Student: The target is a flavin reductase like domain-containing protein from Alphaproteobacteria.

Target sequence: MDLINFRNVLSKFATGVTVVSTIDTNNNPIGMTVNSFSSVSLDPPLVLWSIGIKQPSYDIFMNAKGYSVNILSKDQKDVCNLFSSPIEDKFKKVKYKLSENGFPIIKNSLAWFDCVKWKYYPGGDHQILVAEVKSFFANKYDPLIFWNGSLV

Starting minibinder: GITADEFFKELKNSNVSDEVYEAVKKEVKKILKKNGVKEDEELSLKIQEEIFLDVMEKFGDEKGIFEFFFDLYGN

Predicted starting complex, target first:
């Protein structure tokens, strides 16, 4: 299979951009930039994203009780870049609060979901992380959009 | 860990143009020389950060560059 062309074709589907975040066993916040976020169900209220098995944070997300989803606004390109980088101590460089379930909520995000683990499924070189939404919020900002390999 | 050779292989297999690939490769090689790092040597996180910041500053608006780093460090 031509993986370069496959990636190119996938990029024709415009998405929002999220930072999915959780805490490790030492209560240190972690997160990563994700564009695989999707809704799943209204009853129960379920969402998903997928994490690459080779990601450094893979074990942390797999062992966490849940995660938050931070939908990024148009003005948060710097947050998007930070959480898709090798930079350490990322949560020392952004303003955030903790959700009721203890997961990071990045300030000034377009929207967020506070979620607990539902079911995780294999998906090739990824794991699909389905979670039940316990609370959510939306601001009135314009979204950050990823399309054709770039932020638009 | 990743080496510079592996970084270049992944960049070559990305959506960047051949022109951008060669320009990025040239910049990364300057960083390697500055830090005394061989291309087959595993990059420390500090070196990876320096490469990331330099490449994003100089080439971040070029087609495929953000996507490449997104694929490498994001999801």
């Amino acid at each position: 299979m031509d993986l370069i062309n496959f990636r190119n074709v996938l990029s024709k589907f415009a998405t929002g951009v999220t930072v999915v975040s959780t805490i490790d066993t030492n209560n240190n916040p972690i997160g990563m930039t994700v564009n695989s976020f999707s809704s799943v169900s209204l009853d129960p209220p379920l969402v998903l994203w997928s994490i690459g098995i080779k990601q450094p944070s893979y074990d942390i997300f797999m062992n966490a009780k849940g995660y938050s989803v931070n939908i990024l606004s148009k003005d948060q390109k710097d947050v998007c870049n930070l959480f898709s980088s090798p930079i350490e101590d990322k949560f020392k460089k952004v303003k955030y609060k903790l959700s009721e379930n203890g997961f990071p909520i990045i300030k000034n995000s377009l929207a967020w979901f506070d979620c607990v683990k539902w079911k995780y499924y294999p998906g090739g070189d990824h794991q699909i992380l389905v979670a039940e939404v316990k609370s959510f919020f939306a601001n009135k900002y314009d979204p950050l959009i990823f399309w054709n390999g770039s932020l638009v | 860990g990743i080496t510079a050779d592996e970084f270049f292989k992944e960049l070559k297999n990305s959506n960047v143009s051949d022109e951008v690939y060669e320009a990025v490769k040239k910049e990364v090689k300057k960083i390697l020389k500055k830090n005394g790092v061989k291309e087959d040597e595993e990059l420390s996180l500090k070196i990876q950060e320096e490469i990331f910041l330099d490449v994003m500053e100089k080439f971040g608006d070029e087609k495929g560059i953000f996507e490449f780093f997104f694929d490498l460090y994001g999801n």

All structures and binding outcomes here are computed, not measured.

What does E49D+K63I do in the first trial?

Tutor: It makes the design far less likely to bind, by the model. The binder's Glu49, in helix 3, lies against the target's Ile87, while its Lys63 sits in a loop with no lasting target contact. The variant cannot be placed reliably on the target, so there are no new contacts to explain the drop, and either substitution could be responsible. The starting design remains the running best.

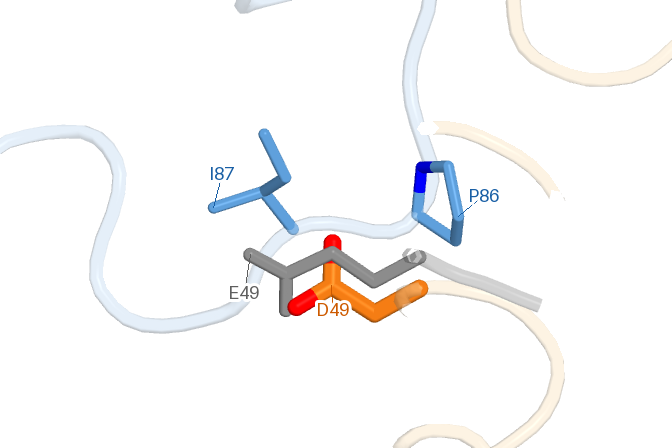
E49D near the target's Pro86 and Ile87, with the old side chain gray, the new one orange and target residues blue. Each close-up shows one of several predicted models, with close polar atoms joined by dashes; the discussion ignores those that don't recur across predictions.

Student: What about N13Q, in helix 1?

Tutor: The predicted chance of binding is about the same. Asn13 only grazes the target's Ile4, as does the longer Gln, so the extra reach seems to find nothing useful. Asn stays.

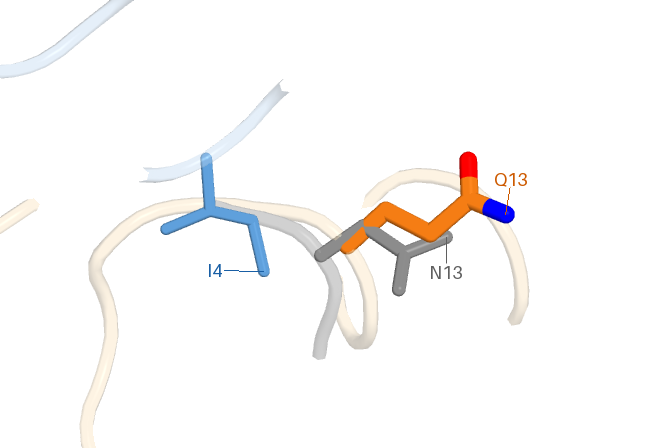
N13Q beside the target's Ile4.

Student: And E49D+F66K?

Tutor: That design is much less likely to bind, by the model. Phe66, in helix 4, nestles against the target's Cys80, Phe146 and Leu151, and the variant has no dependable docked position. A charged Lys would plausibly suit that nonpolar patch badly, but E49D also appears in the first trial and may contribute. Neither is kept.

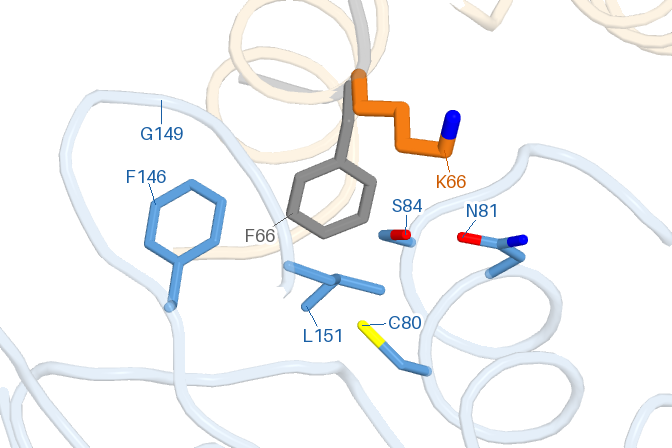
F66K among the target's Cys80, Phe146 and Leu151.

Student: How does F66M+E67Y fare?

Tutor: The model finds it about as likely to bind as the running best. Met66 keeps the target's Phe146 and Leu151 but lets go of Cys80. Tyr67 retains Glu's contact with the target's Gly149 and adds Arg7 and Phe146. The binder's Phe70 also trades Val34 and Asn35 for Cys80 and Ser84. Gains and losses may cancel, and the pair is not carried forward.

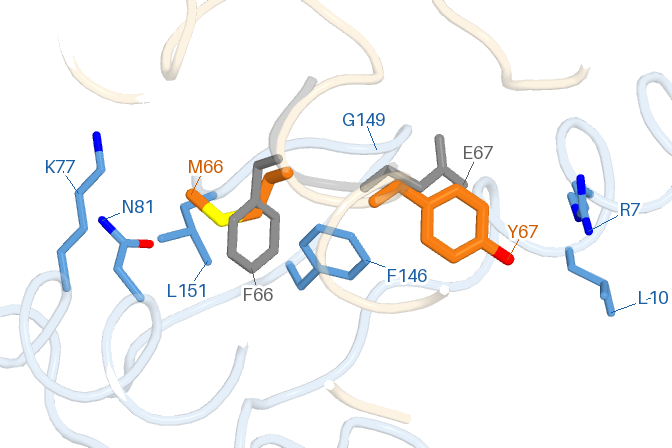
F66M+E67Y with the target's Arg7, Phe146, Gly149 and Leu151.

Student: What happens with F52Y, in helix 3?

Tutor: The design is more likely to bind, by the model, and becomes the running best. Phe52 rests on the target's Ser85 and Pro86. Tyr preserves that, reaches Ile87 and hydrogen-bonds to the backbone of Asn81. The added hydroxyl probably gives the ring a polar anchor without sacrificing its fit. The gain comes even though the binder's Phe70 loses Val34 and its Asp71 loses a salt bridge to Arg7.

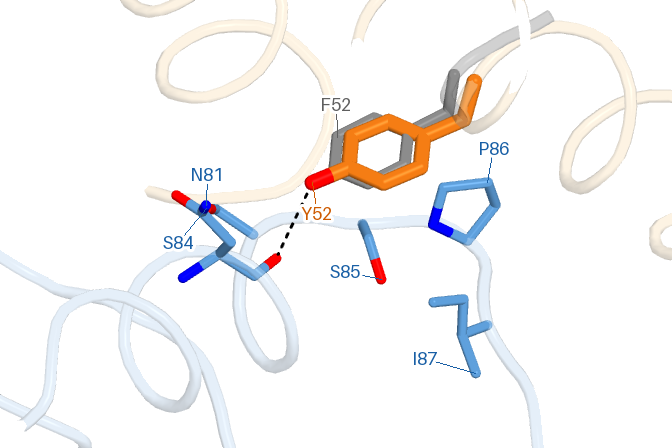
F52Y beside the target's Asn81, Ser85, Pro86 and Ile87.

Student: Then Y52N, at the same position?

Tutor: Binding becomes less likely, by the model. Of Tyr's partners on the target, Asn holds only Pro86. It can form hydrogen bonds, but is presumably too short to reach Asn81 or cover the loop as a ring does. Contacts gained elsewhere, including the restored salt bridge, do not make up for it. Tyr52 stays.

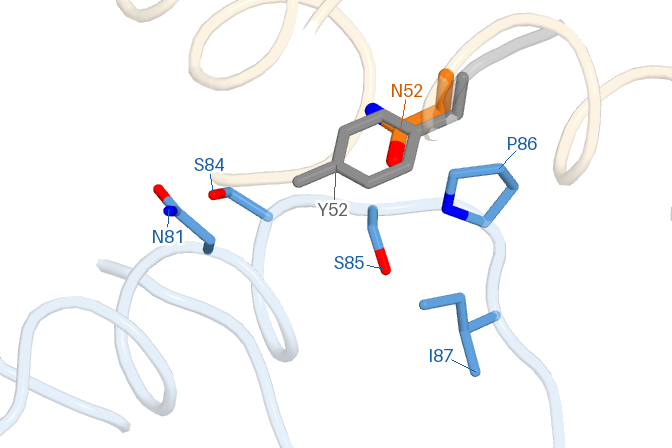
Y52N near the target's Asn81 and its Ser84 to Ile87 stretch.

Student: What about L45I+Y52R?

Tutor: This pair also leaves the design less likely to bind, by the model. In helix 3, Leu45 touches the target's Glu88, whereas Ile touches Pro86. Arg52 keeps only Ser85, and the hydrogen bond to Asn81 is gone. Length and polarity may be no replacement for a ring, though L45I could share the blame. Both are discarded.

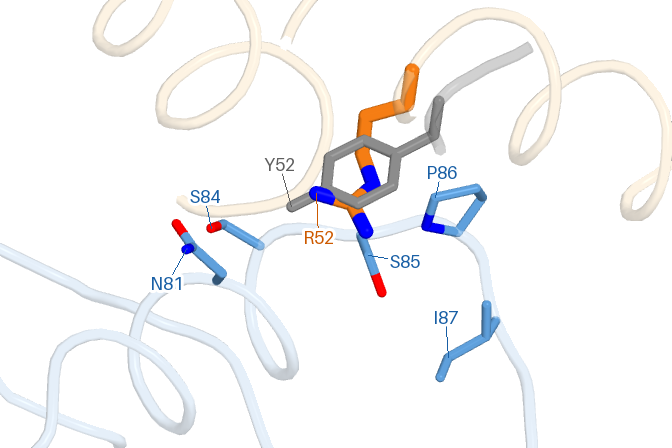
Y52R near the target's Asn81, Ser85, Pro86 and Ile87.

Student: What does L72T+N75Y do at the binder's C-terminal end?

Tutor: It makes no real difference to the predicted chance of binding. Leu72, in helix 4, just brushes the target's Gln55, while Thr72 hydrogen-bonds to it through the binder's backbone. The terminal Asn75 touches the target's Met32 and Ile51 and hydrogen-bonds to the backbone of Thr33, Asn35, Ser50 and Gly52. Tyr keeps only the Thr33 bond and leans on His126. The new contacts may offset those lost, but the running best is unchanged.

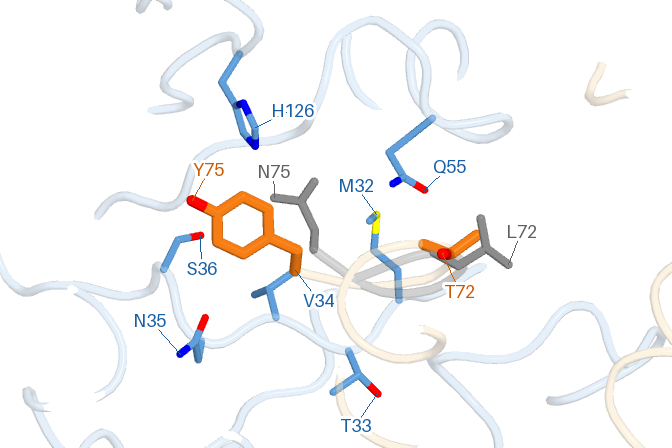
L72T+N75Y with the target's Thr33, Asn35, Gln55 and His126.

Student: And G74D, in that final loop?

Tutor: By the model, the design is far less likely to bind. The backbone of Gly74 hydrogen-bonds to the target's Gln55. Asp gives that up and presses against Thr33 and Ser84, while the binder's Asn75 loses Met32 and its backbone bonds to Thr33 and Asn35. Gly has no side chain and adopts backbone angles that others find difficult, which may be what lets the tail settle here. It is retained.

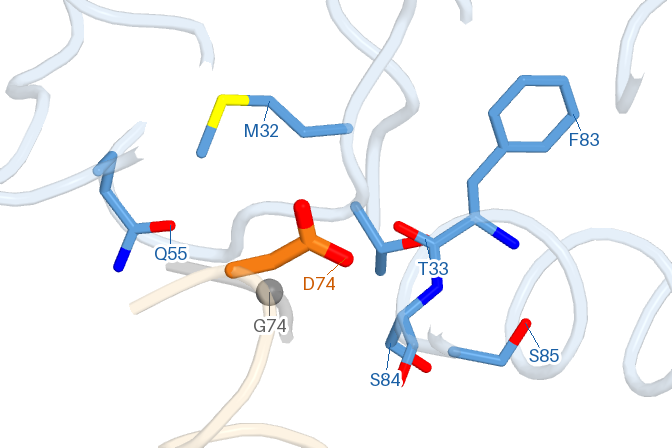
G74D among the target's Thr33, Gln55 and Ser84.

Student: How does F70Q, in helix 4, turn out?

Tutor: The result is less likely to bind, by the model. Phe70 spans the target's Thr33, Asn35, Cys80 and Phe146, but Gln meets only Thr33. A polar amide is probably a poor partner for this partly nonpolar surface, particularly the ring of Phe146. The substitution is dropped.

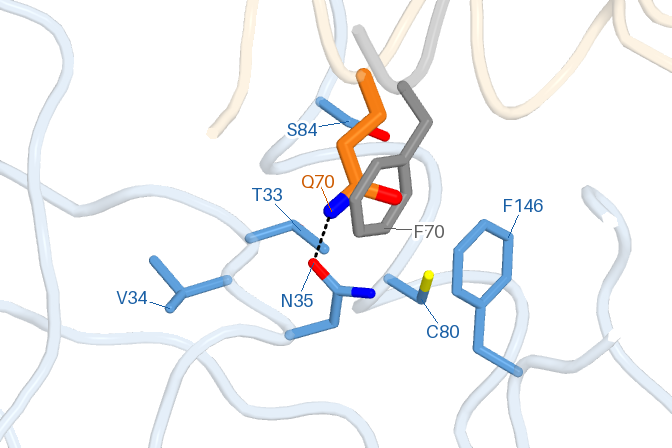
F70Q near the target's Thr33, Asn35, Cys80 and Phe146.

Student: What about F69E+N75V?

Tutor: Together they make binding much less likely, by the model. Phe69, in helix 4, only skims the target's Ser84, while Asn75 has its hydrogen-bond network around Thr33 and Ser50. No trustworthy arrangement emerges for the variant, so contacts cannot explain the result. Val lacks Asn's amide, and Glu might unsettle the binder's own fold, but these possibilities cannot be separated. Neither is adopted.

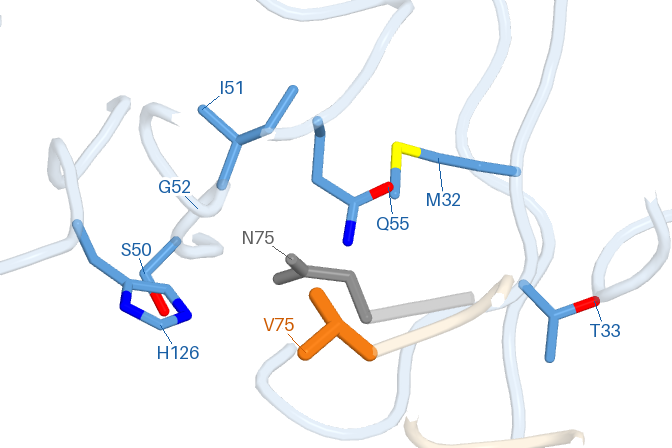
N75V near the target's Thr33, Ser50, Ile51 and Gly52.

Student: And F66N?

Tutor: The model rates it less likely to bind. Where Phe66 fits closely against the target's Cys80, Phe146 and Leu151, Asn makes only glancing contact with Asn81, Phe146, Gly149 and Leu151. A small polar residue apparently leaves this hydrophobic patch poorly covered, so Phe66 stays.

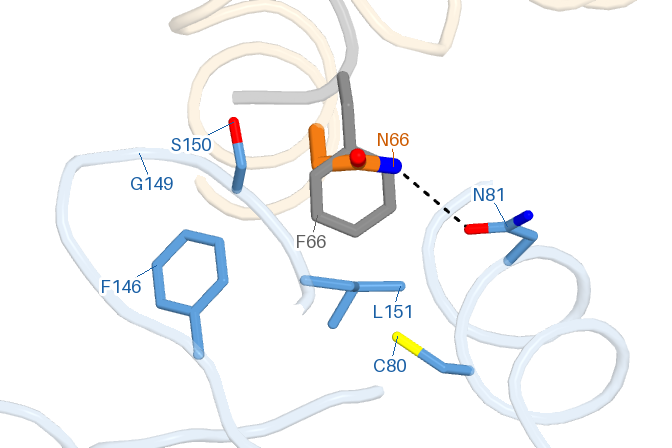
F66N among the target's Cys80, Asn81, Phe146 and Leu151.

Student: What comes of E49V+F70L?

Tutor: This design is more likely to bind, by the model, and takes over as the running best. Val49 keeps Glu's contact with the target's Ile87 and adds Pro86, both natural partners for a nonpolar side chain. Leu70 gives up Asn35 and Cys80 but holds Thr33 and, unlike Gln, Phe146. Elsewhere, the binder's Glu67 reaches Phe146, Asp71 regains its salt bridge to Arg7, and the backbone of Leu72 bonds to Gln55, while Asn75 rearranges. Neither substitution is tested alone, so the credit belongs to the pair.

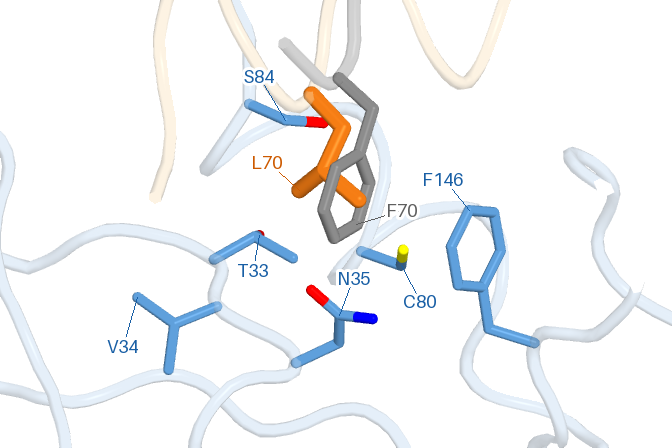
F70L near the target's Thr33, Asn35, Cys80 and Phe146.

Student: What does N75M do on that background?

Tutor: It leaves the design far less likely to bind, by the model. Asn75 now touches the target's Val34 and hydrogen-bonds with Thr33, Asn35, Gly52 and His126. Met preserves only the backbone bond to Thr33, and the binder's Leu72 loses Gln55. The amide probably helps seat the tail. It may not be the only solution, since Tyr is tolerated alongside L72T, perhaps through its contact with His126. Asn75 is kept.

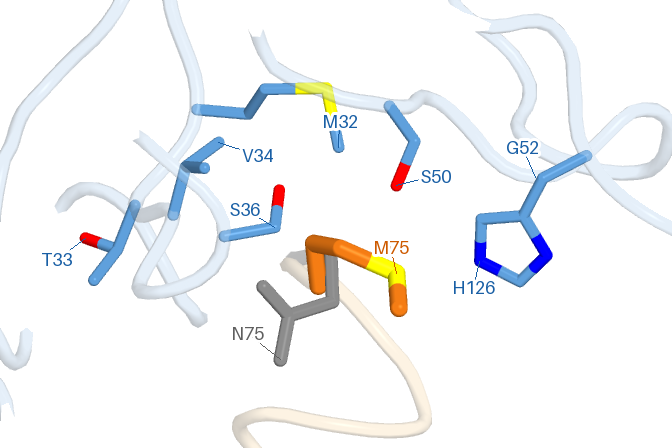
N75M among the target's Thr33, Val34, Gly52 and His126.

Student: How about F66W?

Tutor: The design is much less likely to bind, by the model. Trp still meets the target's Cys80 and Leu151 but loses Phe146, which both Phe and Met reach. The binder's tail shifts too, with Leu72 releasing Gln55 and Asn75 moving from Val34 and Asn35 toward Ser50 and Ile51. The larger ring system may simply fit badly, suggesting that shape matters as well as hydrophobicity. Phe66 remains.

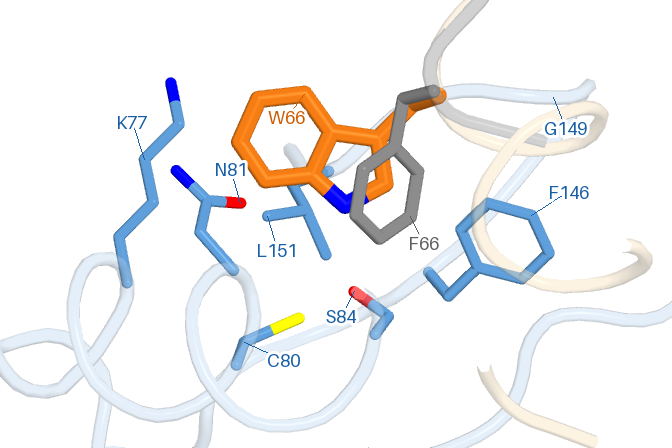
F66W with the target's Cys80, Phe146 and Leu151.

Student: And E67T, next door?

Tutor: Here the model makes binding less likely. Glu67 lies against the target's Phe146 and Gly149. Thr keeps Phe146 and hydrogen-bonds to the backbone of Gly149, so the local contacts do not explain the decline. The tail shifts much as it does with F66W, and a β-branched residue like Thr generally favors a helix less than Glu, but either cause is a guess. Glu67 stays.

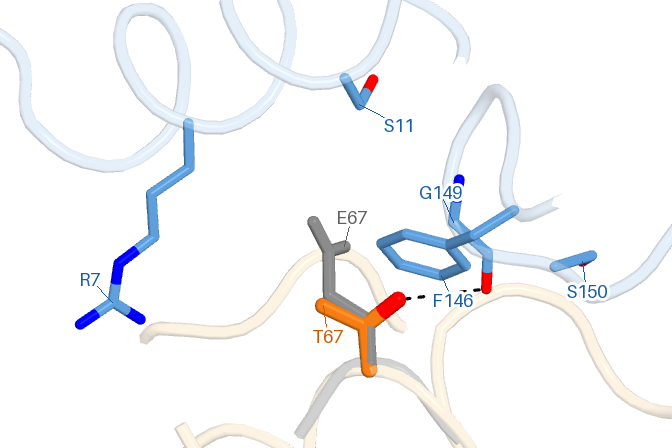
E67T beside the target's Phe146 and Gly149.

Student: What does D71S do?

Tutor: It is less likely to bind than the running best, by the model. Asp71, in helix 4, forms a salt bridge with the target's Arg7. Uncharged Ser cannot, and merely grazes Gln55, while the tail again shifts. Losing the charge pair plausibly costs something, although F52Y improves the prediction without that bridge. Asp71 is retained.

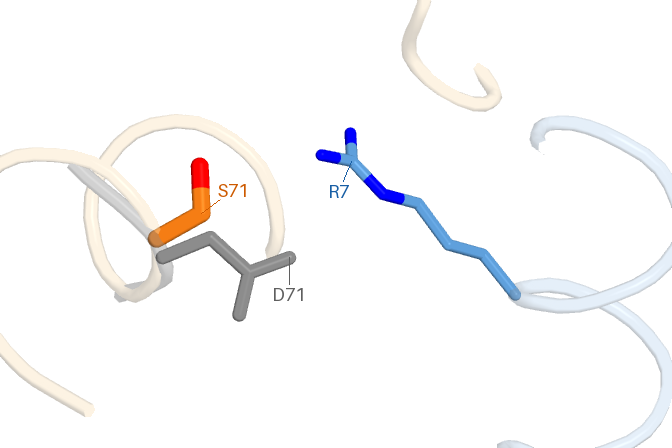
D71S near the target's Arg7.

Student: Which design is best overall?

Tutor: The one carrying E49V+F52Y+F70L. By the model, it is far more likely to bind than the starting design, and its interface is predicted with confidence.

Final sequence: GITADEFFKELKNSNVSDEVYEAVKKEVKKILKKNGVKEDEELSLKIQVEIYLDVMEKFGDEKGIFEFFLDLYGN

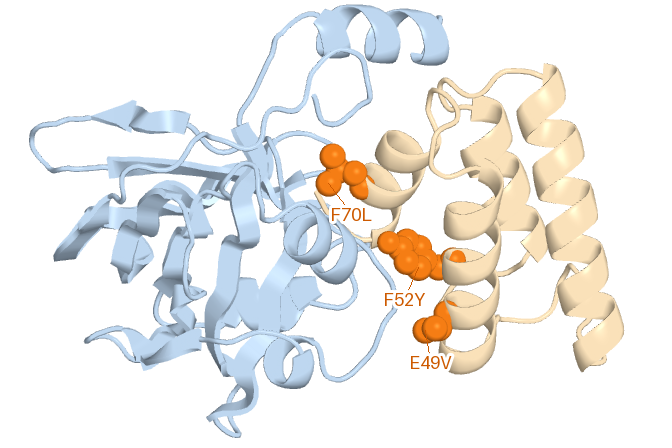
The whole final complex, with the target pale blue, the binder pale orange and the side chains that differ from the start as orange spheres.

Student: So what does this target want from a binder?

Tutor: The predictions favor covering the target's Ser84 to Glu88 loop with the binder's Leu45, Gln48, Val49, Tyr52 and Tyr73. The clearest preference there is at 52, for an aromatic ring with a hydroxyl that can reach the backbone of the target's Asn81.

Around the target's Phe146, they favor medium-sized hydrophobic side chains: Phe at binder position 66, where Met is tolerated alongside Tyr67, and Leu at 70, supported only in combination with Val49. Nearby, they favor keeping the binder's Glu67, and an acidic residue at 71 facing the target's Arg7. In the tail, Gly74 and Asn75 suit the backbone hydrogen bonding offered around the target's Thr33.

The predictions argue against Asn at 52 or 66, Trp at 66, Thr at 67, Gln at 70, Ser at 71, Asp at 74 and Met at 75. Asp49, Arg52, Lys66, Glu69 and Val75 also look risky, though each appears only with another substitution.